# Tuning a helical minibinder against a DUF3168 protein

The target was a DUF3168 domain-containing protein. Its binding site was a largely hydrophobic face of beta strands, bordered by loops and several acidic side chains.

Target sequence: MTIQSEVRAPLATALAGVTASVYQSPPETIIAPACVIVSDSPYMESTLINGAVTKVKINFIISAVVAYNNNAGALDGLEQLCIQILGAMPAGYVVGVVERPTIMNVGTGSFLMSDISVSTYYTQENN

The starting binder, 65 residues long: PMELVEQMRRFLQTGPSRKEATRMFNRLMILFRIFLGDPGISERERREIRQAMAEIRRAYDEYLN

Predicted starting complex, target first:
């Protein structure tokens, strides 16, 4: 068992119904609209370590990204995506805040992005 | 692409928290990956984007050390 198989992949699967491509970790290329699961800082916080188990709190950001065309449609699209993400969150994940949207430009495109704080616990048995 | 590298460097000079630096790093990397997905860019532009991503990662890693 790994953090990928027990935390990131199940989260991405739970989000599969949202109106965006879902990425459990950043791939080489991304297609907007997107939900990208990335690490937050601190990424891991130790909560219990003994001879039998290691338990950590893992902090993620779900970055929601939509194309920005300088109109209310882009903001509305991002807001709807964020609501869909919040509503699709599985049990066992603590959802923090949705950060204010930020406009970012790259190449010929403009994008509206918002970060959603998420955390969960991961336990692995020691040998 | 180098414009975003300079933007990141300027941002880091303002003394952001580790959380703020990590979140800006994540945003810039996501944007570059979106740009890499544009079928209209040349192979030269792809190399420039990847170089810019490497420079941002290096700056980010140095800042957190």

All structures and binding effects described here were computed, not measured.

The binder's second helix supplied most of the interface. Its Ile30, Leu31 and Ile34 covered the hydrophobic face, while its Lys19, Arg23 and Arg27 paired with the target's acids. Each variant was made from, and compared with, the best design so far, called the parent.

1. T22Q lengthened the binder's Thr22, a helix 2 residue resting against target Ser41. The variant was predicted to bind more weakly. Gln22 hydrogen-bonded to the backbone of target Ser39 and Ser41 and touched Asp40, while binder Phe35 lost contact with target Gly107. Holding a long, flexible side chain in place may have cost more than the new bonds returned.

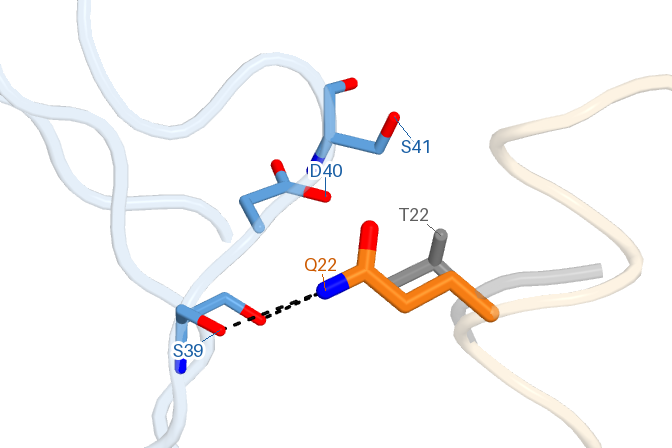
T22Q beside target Ser39, Asp40 and Ser41, with the old side chain gray, the new one orange and target residues blue. Dashes in these pictures mark polar contacts in a single prediction; the text counts only contacts that most of the models share.

2. K19R+F35I changed both ends of helix 2. Lys19 had made a salt bridge to target Asp40 and a hydrogen bond to the Ser41 backbone, and Phe35 had lain against target Val106 and Gly107. Predicted binding was essentially unchanged. Arg19 kept only the salt bridge and Ile35 only the Val106 contact, suggesting that these were the more useful interactions.

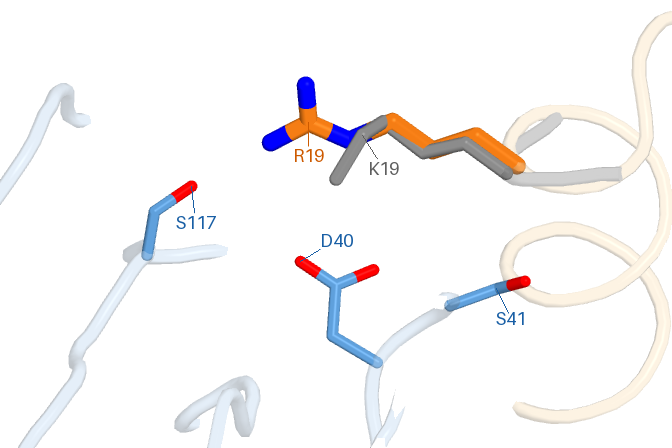
K19R with target Asp40, Ser41 and Ser117.

3. R23M removed a helix 2 charge that had paired with target Asp40 and Glu99 and hydrogen-bonded to Ser117. The predicted effect was negative. Met23 leaned against target Glu99 and Asp115, and binder Lys19 shifted its hydrogen bond from target Ser41 to Ser117. A neutral side chain was probably a poor partner for this cluster of acids.

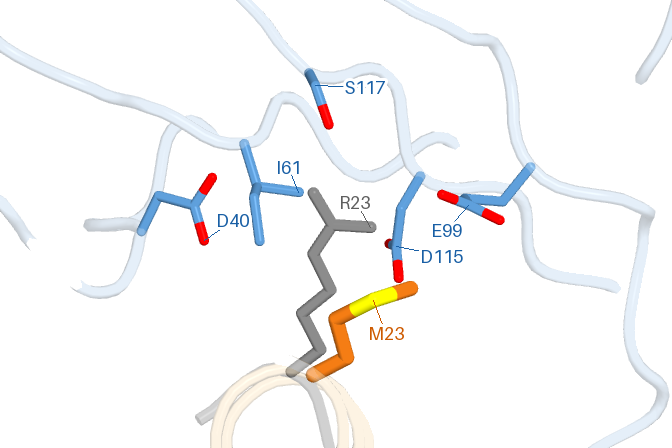
R23M among target Asp40, Ile61, Glu99, Asp115 and Ser117.

4. L4N put a polar amide in helix 1, where leucine had contacted target Val106. This variant was predicted to bind more tightly and became the parent. Asn4 kept that contact and added a hydrogen bond to the backbone of target Asn105, the likely source of the gain. Binder Leu28 also settled against target Met104.

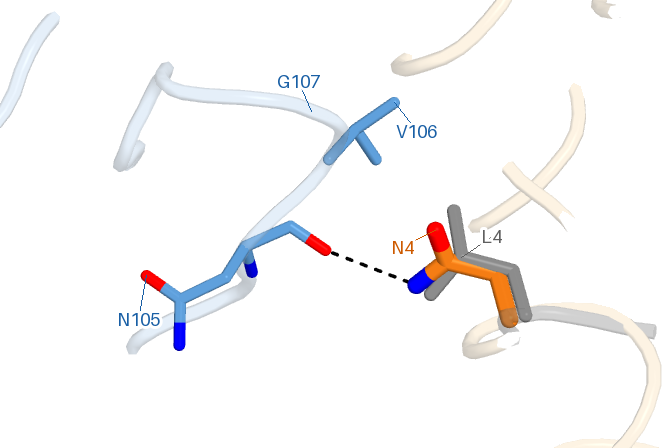
L4N next to target Asn105, Val106 and Gly107.

5. R23Y+I30W placed aromatic rings in helix 2, replacing the salt-bridging Arg23 and the isoleucine nestled among target Ile30, Val36 and Met113. The result was expected to be a far weaker binder, and it could not be placed reliably on the target. Crowding by tryptophan and the loss of charge pairing were both plausible causes.

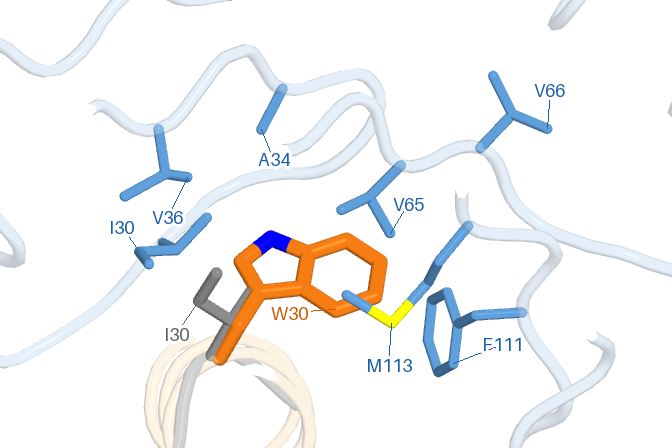
I30W overlaid on the parent's pose, near target Ile30, Val36, Val65 and Met113.

6. R27P+I30Y changed the same isoleucine along with Arg27, which had lain along target Met113 and paired with Asp115. The predicted effect was strongly negative, leaving no trustworthy model of the complex. Proline may have disrupted helix 2 as well as removing a charge, and tyrosine may have fitted the hydrophobic patch poorly.

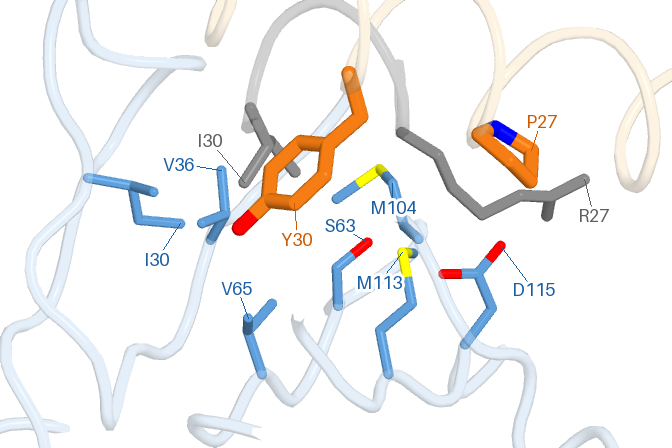
R27P and I30Y with target Ile30, Val36, Met113 and Asp115.

7. R27K+R50Y replaced two salt-bridging arginines: Arg27, the partner of target Asp115, and Arg50 in helix 3, the partner of target Glu28. Tighter binding was predicted, and both mutations joined L4N in the parent. Lys27 kept its salt bridge and Met113 contact while also reaching target Met104, and Tyr50 hydrogen-bonded to Glu28. Either change could have supplied the benefit.

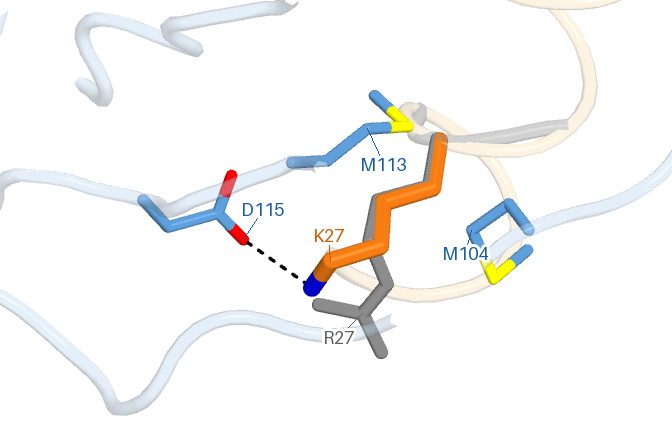
R27K beside target Met104, Met113 and Asp115.

8. Q7I+L28V altered two binder residues near target Met104, which Gln7 in helix 1 had grazed and Leu28 in helix 2 had contacted more fully. The predicted effect was neutral. Ile7 made no lasting target contact and Val28 only brushed Met104, so these contacts appeared to contribute little.

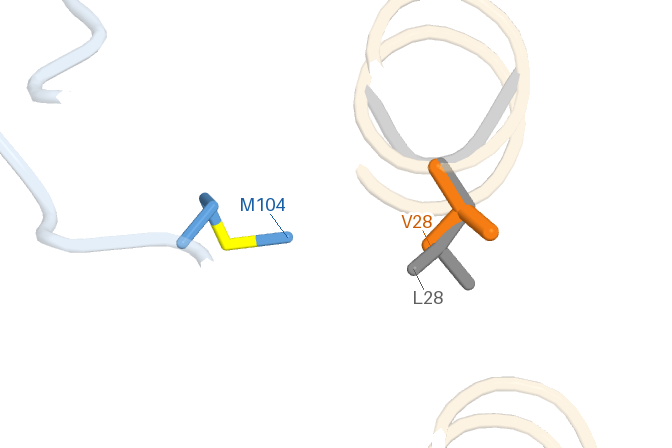
L28V with target Met104.

9. R18K exchanged one positive side chain for another early in helix 2, where Arg18 had only skimmed target Ser41. The variant was expected to bind about as well as the parent. Lys18 made the same marginal contact, as suited a position at the rim of the interface.

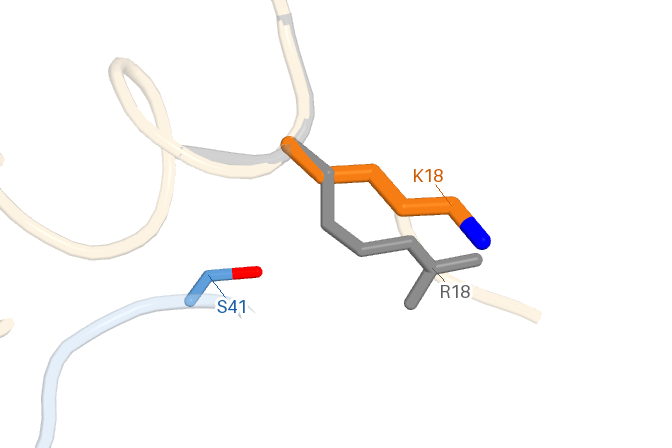
R18K near target Ser41.

10. I30H changed only the binder isoleucine seated against target Ile30, Val36 and Met113. It was predicted to bind far more weakly, and no dependable binding arrangement emerged. This isolated position 30 as sensitive, probably because a flat, polar ring could not replace a branched hydrocarbon among nonpolar neighbors.

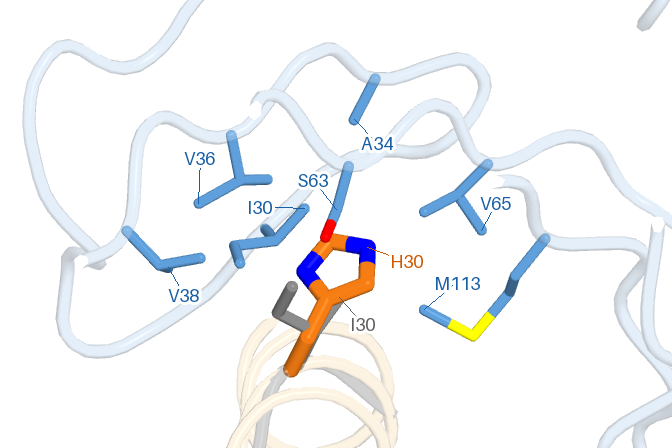
I30H overlaid on the parent's pose, among target Ile30, Val36, Val38 and Met113.

11. R18M removed the charge from binder Arg18, at the fringe of target Ser41. Predicted binding stayed about level. Met18 likewise just grazed the serine, suggesting that the interface did not depend on a charge here.

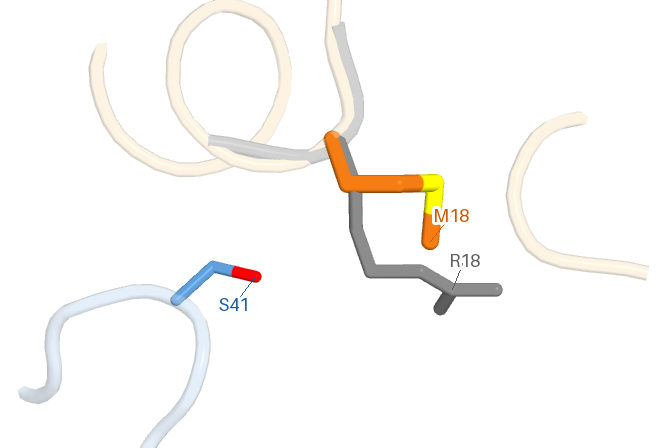
R18M near target Ser41.

12. N4V replaced the helix 1 asparagine that had hydrogen-bonded to the backbone of target Asn105. A weaker binder was expected. Val4 touched target Val106, but its side chain could not form that bond, and binder Leu28 lost its contact with target Met104. Valine and leucine had now both trailed asparagine, supporting a role for the hydrogen bond.

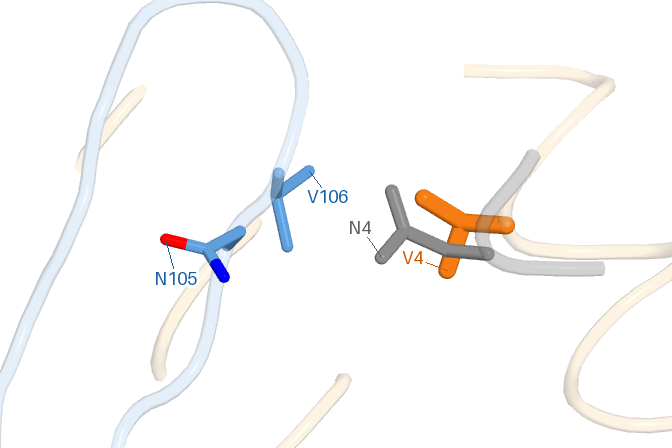
N4V beside target Asn105 and Val106.

13. T22N put a short amide in place of the binder threonine lying against target Ser41. No appreciable change in binding was predicted. Asn22 kept that contact and hydrogen-bonded to the backbone of target Ser39, while binder Phe35 again lost target Gly107. Asparagine may have been easier to accommodate than the longer glutamine, though its added bond brought no net gain.

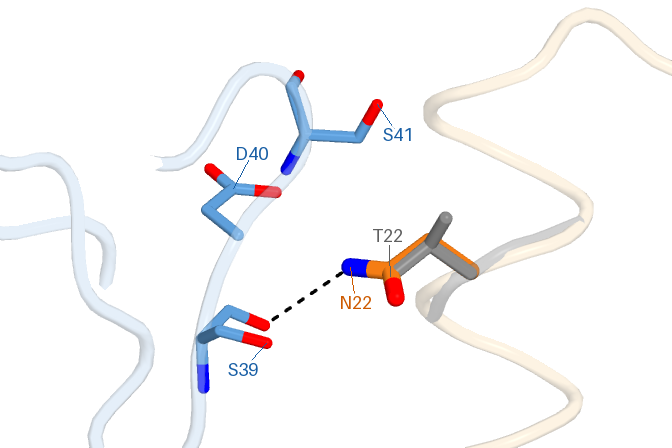
T22N with target Ser39, Asp40 and Ser41.

14. R23H+I30A shortened two helix 2 residues, the arginine paired with target Asp40 and Glu99 and the isoleucine on the hydrophobic patch. The predicted effect was large and negative, and the binder's placement became uncertain. Mostly neutral histidine would be a poor salt-bridge partner and alanine would probably leave a gap, but their effects could not be separated.

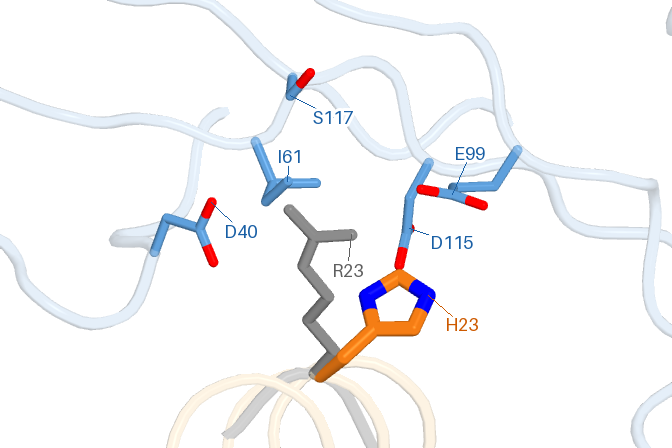
R23H overlaid on the parent's pose, near target Asp40, Glu99 and Asp115.

15. G37L added a side chain at the end of helix 2, where glycine had made only glancing contact with target Thr29. The variant was predicted to bind more weakly. Leu37 gained packing against target Thr29 and Ile31, so the contacts did not explain the decline.

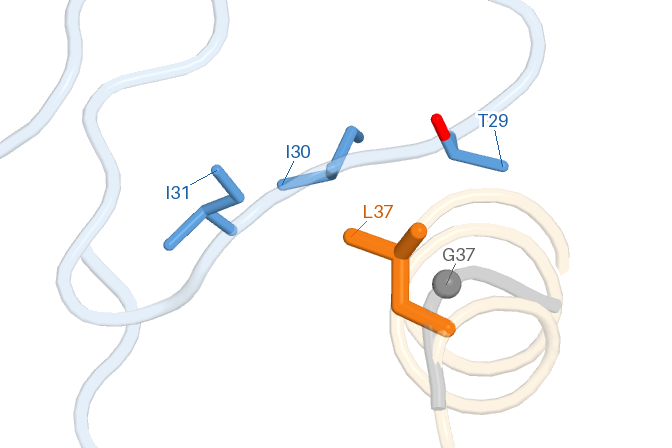
G37L beside target Thr29, Ile30 and Ile31.

16. F35L+L64M trimmed the binder phenylalanine lying over target Val106 and Gly107 and replaced a helix 3 leucine that had no persistent target contact. The predicted effect was positive, and both mutations were carried forward. Leu35 kept the Val106 contact, and Met64 lightly brushed target Ser41. Val106 also regained contact with binder Asn4 and lost it with binder Phe32. The fit around that valine may have improved, but neither mutation was tested alone.

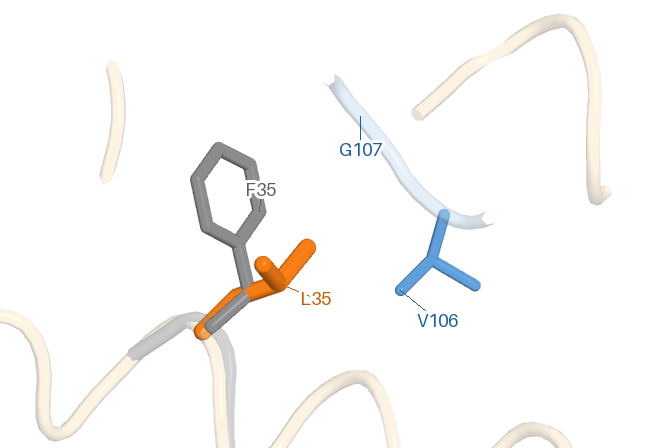
F35L with target Val106 and Gly107.

17. N4L+M64F replaced binder Asn4, which had engaged target Asn105 and Val106, and Met64, which had grazed target Ser41. The variant was expected to be a much weaker binder. Leu4 touched Val106 without the backbone hydrogen bond, and Phe64 had no consistent contact with the target. Losing the bond probably mattered, though phenylalanine may have added to the drop.

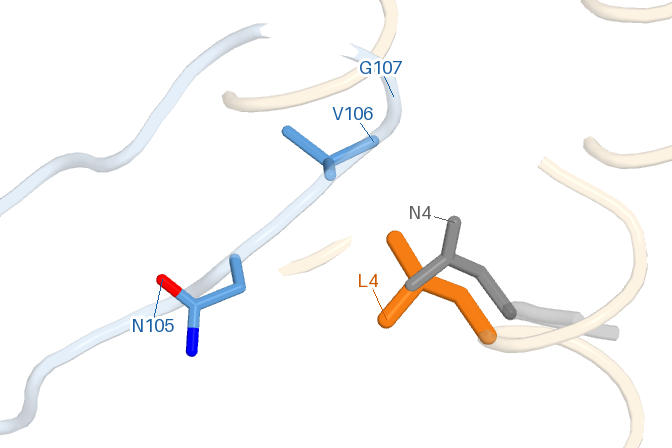
N4L next to target Asn105, Val106 and Gly107.

The best design overall was variant 16, carrying L4N+R27K+F35L+R50Y+L64M. It was predicted to bind far more tightly than the starting design, and its interface was modelled with confidence.

Final sequence: PMENVEQMRRFLQTGPSRKEATRMFNKLMILFRILLGDPGISERERREIYQAMAEIRRAYDEYMN

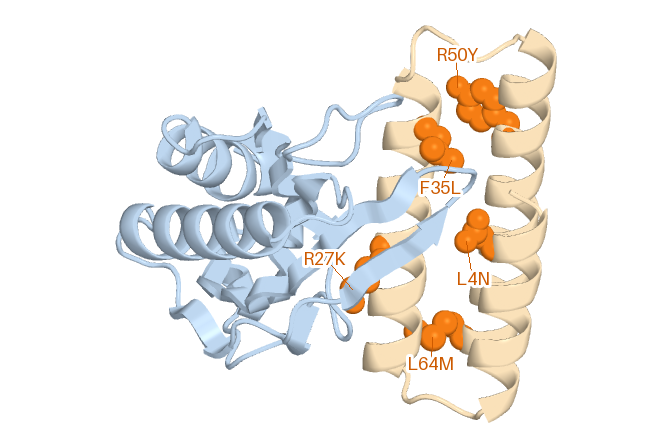
The final complex, with the target pale blue, the binder pale orange and the side chains changed from the start as orange spheres.

Against this target, the predictions favored a helix with a hydrophobic center and charged flanks. Binder Ile30, Leu31 and Ile34 covered the nonpolar face around target Val36, Phe111 and Met113. Positive side chains at binder positions 19, 23 and 27 met target Asp40, Glu99 and Asp115, with arginine preferred at 23. Binder Asn26 and Arg33 hydrogen-bonded to the target backbone, although neither was varied.

At the edges, the predictions favored asparagine at binder position 4, reaching the backbone of target Asn105, and a short polar residue at 22. Lys27 with Tyr50, and Leu35 with Met64, were favored as pairs, while position 18 tolerated both substitutions tried. The results argued against removing the charge at 23, placing glutamine at 22 or leucine at 37, and above all replacing binder Ile30: every variant that did so was predicted to bind far more weakly.